Q: What surface does this nanobody cover on HMCES, the human abasic site processing protein?

The target sequence is: CGRTSCHLPRDVLTRACAYQDRRGQQRLPEWRDPDKYCPSYNKSPQSNSPVLLSRLHFEKDADSSERIIAPMRWGLVPSWFKESDPSKLQFNTTNCRSDTVMEKRSFKVPLGKGRRCVVLADGFYEWQRCQGTNQRQPYFIYFPQIKTEKSGSIGAADSPENWEKVWDNWRLLTMAGIFDCWEPPEGGDVLYSYTIITVDSCKGLSDIHHRMPAILDGEEAVSKWLDFGEVSTQEALKLIHPTENITFHAVSSVVNNSRNNTPECLAPV

The starting nanobody is: EVQLVESGGRLVRTGGSLRLSCAASGFTFSSYDMGWFRQAPGKEREVVAAISWSGGSTWHADFVKGRFTISRDNAKNTVYLQMNSLKPEDTAVYYCATELYDYSGPSYDYWGQGTQVTVSS

In silico complex, binder last:
Amino acid sequence: CGRTSCHLPRDVLTRACAYQDRRGQQRLPEWRDPDKYCPSYNKSPQSNSPVLLSRLHFEKDADSSERIIAPMRWGLVPSWFKESDPSKLQFNTTNCRSDTVMEKRSFKVPLGKGRRCVVLADGFYEWQRCQGTNQRQPYFIYFPQIKTEKSGSIGAADSPENWEKVWDNWRLLTMAGIFDCWEPPEGGDVLYSYTIITVDSCKGLSDIHHRMPAILDGEEAVSKWLDFGEVSTQEALKLIHPTENITFHAVSSVVNNSRNNTPECLAPV
Amino acid sequence: EVQLVESGGRLVRTGGSLRLSCAASGFTFSSYDMGWFRQAPGKEREVVAAISWSGGSTWHADFVKGRFTISRDNAKNTVYLQMNSLKPEDTAVYYCATELYDYSGPSYDYWGQGTQVTVSS
Repeated sequence: CGRTSCHLPRDVLTRACAYQDRRGQQRLPEWRDPDKYCPSYNKSPQSNSPVLLSRLHFEKDADSSERIIAPMRWGLVPSWFKESDPSKLQFNTTNCRSDTVMEKRSFKVPLGKGRRCVVLADGFYEWQRCQGTNQRQPYFIYFPQIKTEKSGSIGAADSPENWEKVWDNWRLLTMAGIFDCWEPPEGGDVLYSYTIITVDSCKGLSDIHHRMPAILDGEEAVSKWLDFGEVSTQEALKLIHPTENITFHAVSSVVNNSRNNTPECLAPV
Repeated sequence: EVQLVESGGRLVRTGGSLRLSCAASGFTFSSYDMGWFRQAPGKEREVVAAISWSGGSTWHADFVKGRFTISRDNAKNTVYLQMNSLKPEDTAVYYCATELYDYSGPSYDYWGQGTQVTVSS
């Protein structure tokens, strides 16, 4: 997973993240650093995207089932990194393979501290390799969405009314992530950054790409992944597996250029 | 650090043979597809051959089919291009390339510096 869409305005995104705490109370996640949220149809590594994490990471004695939402940098910067510029990191931390997570210091250490997060997106993109050409077919991949008579069509975003019909009740993709906190050696704010855990693709995606993000399908999985106060690393890792509960459609090559931030990026072709 | 280092390019006569090698480091080589590309002066880079991560599937462009063979040795982190029946039009800089680690993109993301193959009459 190396490209996502996360374009919802903050208020719509926040409502889509409504949840129940362990006592059954309906809540919205509390934002940290909301001004760093940069919505786009076309998010790439090193950009900020919103993630969910337990309140317990920020407040001693907090209920670990309560959620914070915060923008974090995509591409985990380990806490031990010594250079002043994160772009000088000499290994790619955009993704973390599930089969080696406990063997890589950059991921094992923060995971052992309970630094689990849920990465939010409208969906993600992958490029299918086609025989006989060097051109690739991009796809937009997302949770199946509940359709009603009032539902709009993806890609027919020519009016605010149609946009609302598609996106107002969109089920956000929820991917398992690991984050870390890096203190720049020259001082300044602590950098929060994340990696997305990957697994072998399910059968339904295997013709597009052989790997997929680890998707947390449903509130039980999301709650257990986030709750490092009650759910051990060993138990949390049992949540990391492929899912067949996914759908996709082909999109145009507009998405290829990461500077393109329009609804056409995810419109069906 | 991801590195791809091509070698084996040289001057050969028409009809000759040559084997190119590409040594890879800085990533889990056996997890990723590899490709060979070439670029003649003033022309766009074009794909020559591709091989799957396991070596179980290969593809060759029609203009080299039957003459070139891609292969890999995952134990040595190396991909090869065996080039037979060389023609003057095969003269180019040959590059090996791979994708980003666990995800796909619009193009290959990591490239070697290239090795020059020159075919004389």

A: The site is mostly strands and loops, including the target's N-terminus. All structures and binding effects here are computed, with nothing measured experimentally. Numbering runs sequentially along each chain, not by an antibody scheme. Each mutant is built on the best design so far, the reference.

Q: V47F+A50L alters the framework and CDR2 of the starting nanobody, which has no reliable pose to read contacts from. Is it enhancing, neutral or detrimental for affinity?

A: Neutral, by prediction. The mutant fares just as poorly and finds no settled position.

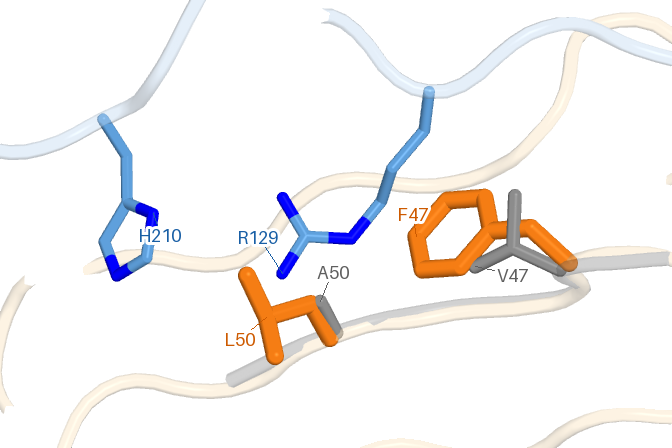
V47F+A50L is shown near target R129 and H210, with the old binder overlaid on the new pose, old side chains gray, new ones orange and target residues blue. In every panel, a dashed line is a polar contact in that particular model; the text counts only contacts that most of the models share.

Q: Does R10G+W59D, at framework and CDR2 positions with no known partners, hold the target more firmly?

A: No, the predicted hold is equally poor, and the placement stays uncertain.

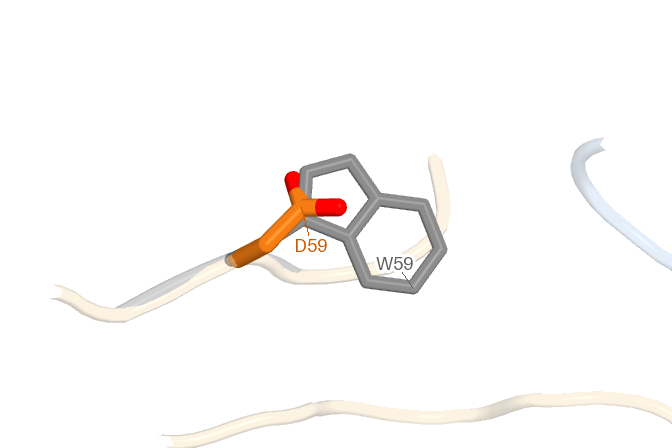
W59D is shown with the old binder overlaid on the new pose and no target residue in range.

Q: S31 in CDR1 has no assignable contacts either. How does binding shift, if at all, with S31D?

A: It doesn't shift in the prediction, and there is still no trustworthy pose.

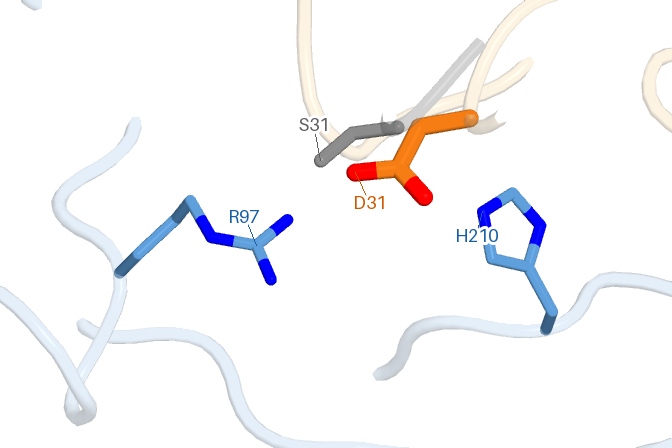
S31D is shown with target R97 and H210.

Q: Weaker or stronger: S31D+W59D+F63S, which includes a framework residue whose partners are also unknown?

A: Neither, as modelled. The nanobody remains unplaced, so the start is still the reference.

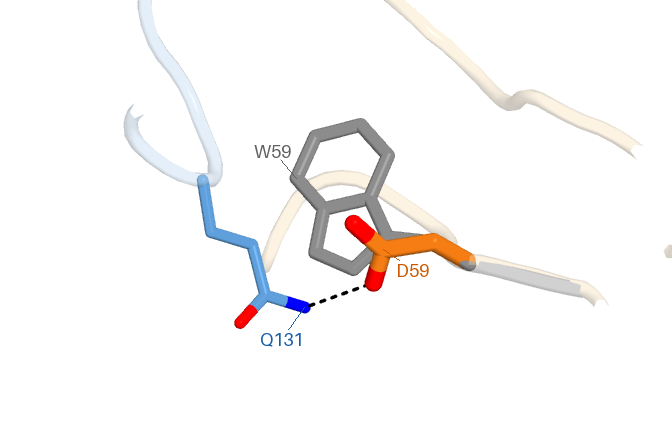
W59D is shown near target Q131, with the old binder overlaid on the new pose.

Q: V47F+W59D+H60Y+Y95F replaces one CDR2 and three framework residues, none with defined contacts. Is it a tighter or looser binder?

A: Far tighter, by prediction, and it becomes the reference. A pose emerges in which binder F47 lies against target G132, T133 and N134. Binder D59 rests on target Q131 and hydrogen-bonds to the G132 backbone. Binder Y60 only grazes that glycine, and F95 has no lasting contact.

An aromatic face and a small hydrogen-bond acceptor plausibly suit this polar loop, whose glycine leaves the backbone accessible. No single swap earns the credit, though, and V47F and W59D each gave no benefit in earlier combinations.

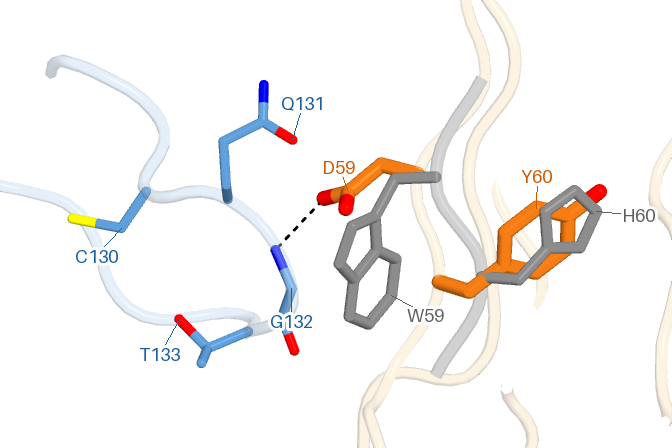
W59D and H60Y are shown with target C130, Q131, G132 and T133.

Q: Framework K43 and A92 have no steady target partners. Is K43Q+A92G a stronger binder?

A: No, it is predicted to bind about as well. Neither new residue engages the target, although binder F47 now also meets target R129.

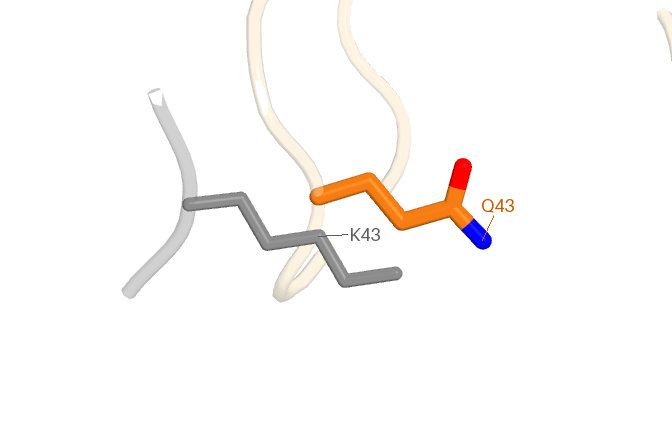
K43Q is shown with no target residue close enough to draw.

Q: Framework R10 is also off the interface. Is R10G enhancing, neutral or detrimental?

A: Neutral for computed affinity. The glycine has no partner, and new packing of binder F47 and D59 against target R129 brings no evident benefit.

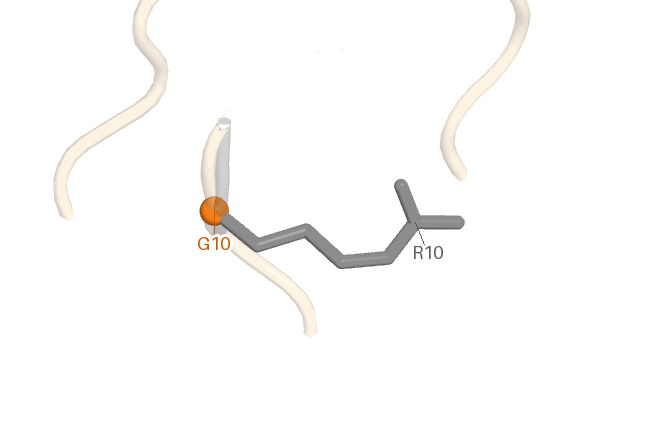
R10G is shown with the old binder overlaid on the new pose and no target residue nearby.

Q: W53 in CDR2 makes no persistent contact. Does W53Y leave the target bound more firmly?

A: Yes, slightly more firmly in the prediction, and the swap joins the reference. The tyrosine makes no persistent contact either, so contacts don't explain the gain.

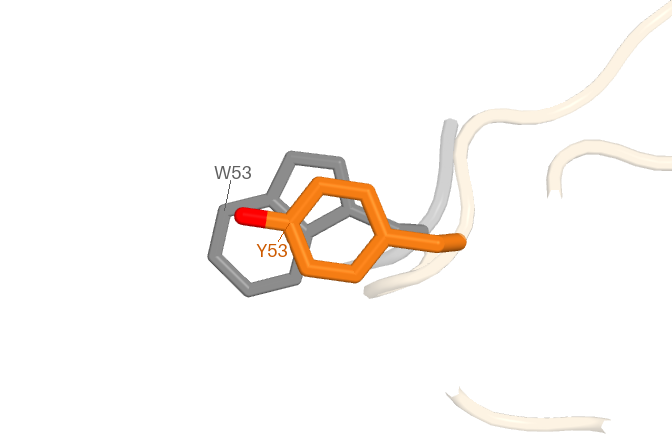
W53Y is shown with no target residue in range.

Q: Framework R13 has no stable partner, while binder A50 just brushes target R129. How does binding shift with R13Q+A50L?

A: Predicted binding hardly moves. Binder Q13 stays unengaged, and L50 still only brushes the arginine. A salt bridge appears between binder E99 and target R129, but the reference stands.

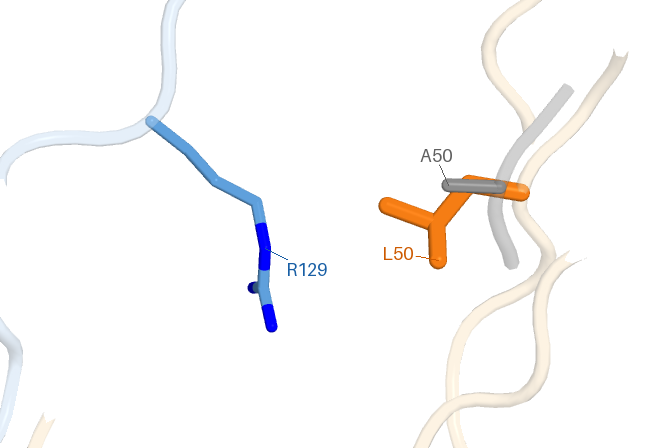
A50L is shown beside target R129.

Q: Weaker or stronger: A92G alone, at that noncontacting framework position?

A: Neither, as computed. The glycine remains off the interface. Elsewhere, binder D33 and E99 engage target R129, and binder Y101 hydrogen-bonds to target N92, so extra modelled contacts need not mean a better design.

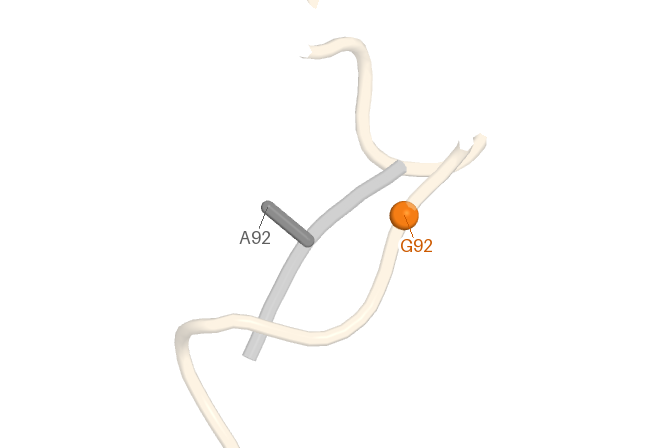
A92G is shown with no target residue nearby.

Q: Binder S31 has no steady contact, while A50 and A61 skim target R129 and G132, respectively. Is S31D+A50L+A61S tighter or looser?

A: Neither; expected affinity roughly matches the reference. The replacements touch as little as the originals. Binder R45 gains a backbone hydrogen bond to target N134, and the bonds from binder E99 and Y101 reappear, but the swaps are not kept.

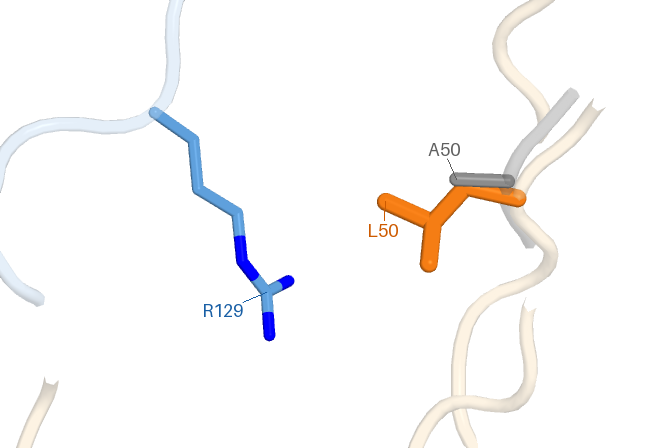
A50L is shown with target R129.

Q: Is A61S alone, replacing the alanine that skims target G132, a stronger binder?

A: No, its modelled binding is about the same, though binder D33 and E99 again engage target R129. The serine also just skims the loop, perhaps too lightly for its hydroxyl to matter.

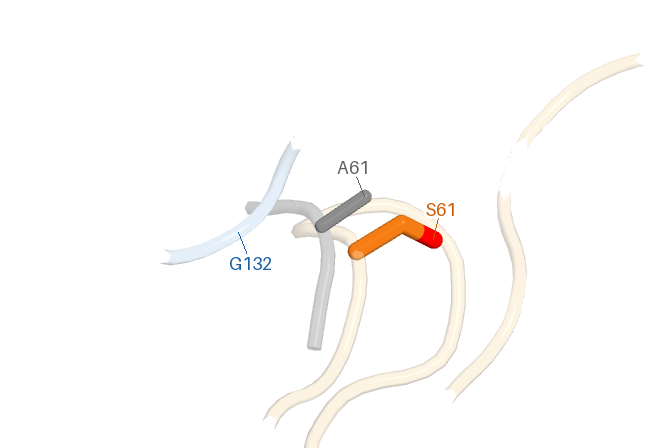
A61S is shown beside target G132.

Q: D102 in CDR3 packs against target N95, T198 and R211 and forms salt bridges with target R97 and R211. It also hydrogen-bonds to target T198 and, through its backbone, H209. Is D102H enhancing, neutral or detrimental?

A: Severely detrimental, by prediction, so the aspartate stays. The mutant has no dependable pose. Histidine is bulkier and lacks the negative charge, so the swap probably removes an anchor between the two arginines.

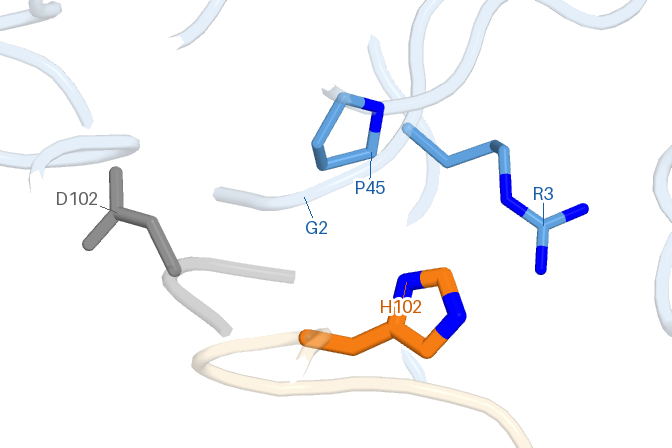
D102H is shown near target G2, R3 and P45, with the old binder overlaid on the new pose.

Q: Neither binder S31 nor framework V64 steadily touches the target. Does S31D+V64A hold it more firmly?

A: Yes, more firmly in the prediction, and this becomes the reference. Neither new residue makes a lasting contact, but CDR3 contacts change. Binder L100 now meets target N92, while binder Y101 leaves that residue for target R97 and H210. Binder D102 loses its packing and hydrogen bond with target T198.

The effect may be indirect, and its cause is unclear. S31D showed no benefit earlier, but V64A never appears alone, so neither can be credited separately.

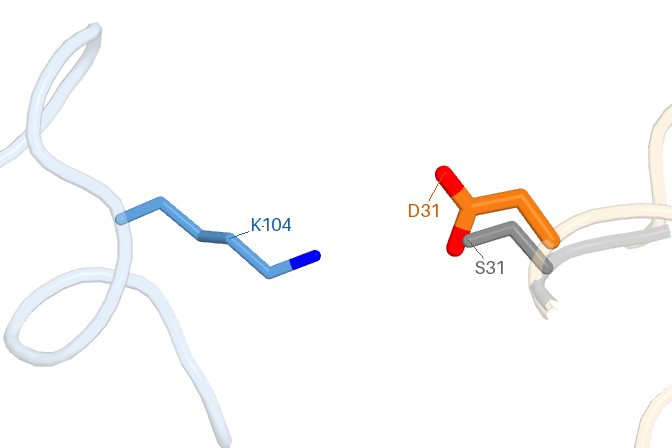
S31D is shown near target K104, with the old binder overlaid on the new pose.

Q: Which design is best overall?

A: The one carrying S31D+V47F+W53Y+W59D+H60Y+V64A+Y95F. It is predicted to bind far better than the start, with moderate confidence in its interface.

Its sequence is: EVQLVESGGRLVRTGGSLRLSCAASGFTFSDYDMGWFRQAPGKEREFVAAISYSGGSTDYADFAKGRFTISRDNAKNTVYLQMNSLKPEDTAVYFCATELYDYSGPSYDYWGQGTQVTVSS

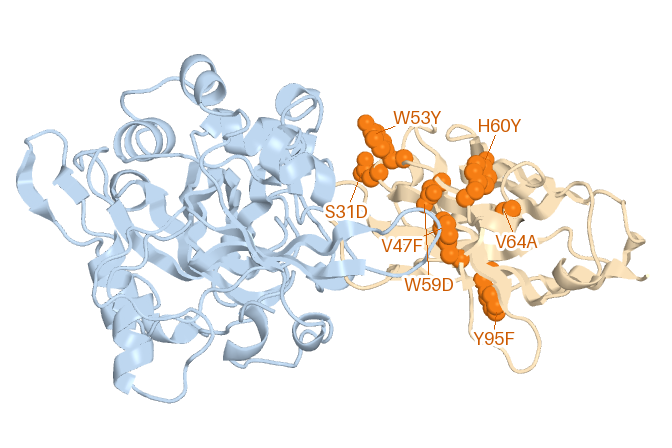
The whole final complex is shown with the target pale blue, the binder pale orange and side chains that differ from the start as orange spheres.

Q: What does this target want from a binder?

A: The predictions favor acidic side chains facing its arginines. Binder D102 pairs with target R97 and R211, binder E99 with target R129 and R136, and binder D33 with target R129. Of these, only D102 is probed by a swap.

Around them, the model relies on CDR3 rings and other nonpolar groups: L100, Y101, Y103 against the target's N-terminus, P106 against target W127 and N256, and Y108 against target R136. The binder's small, polar S104 hydrogen-bonds to target E126 and the W127 backbone.

Along the target loop from Q131 to N134, the favored design offers aromatic F37 and F47 and a hydrogen-bond acceptor at D59. Larger or more polar replacements such as A50L and A61S add no predicted benefit, while some swaps outside the interface help for unexplained reasons. Above all, the predictions argue against giving up the aspartate at binder position 102.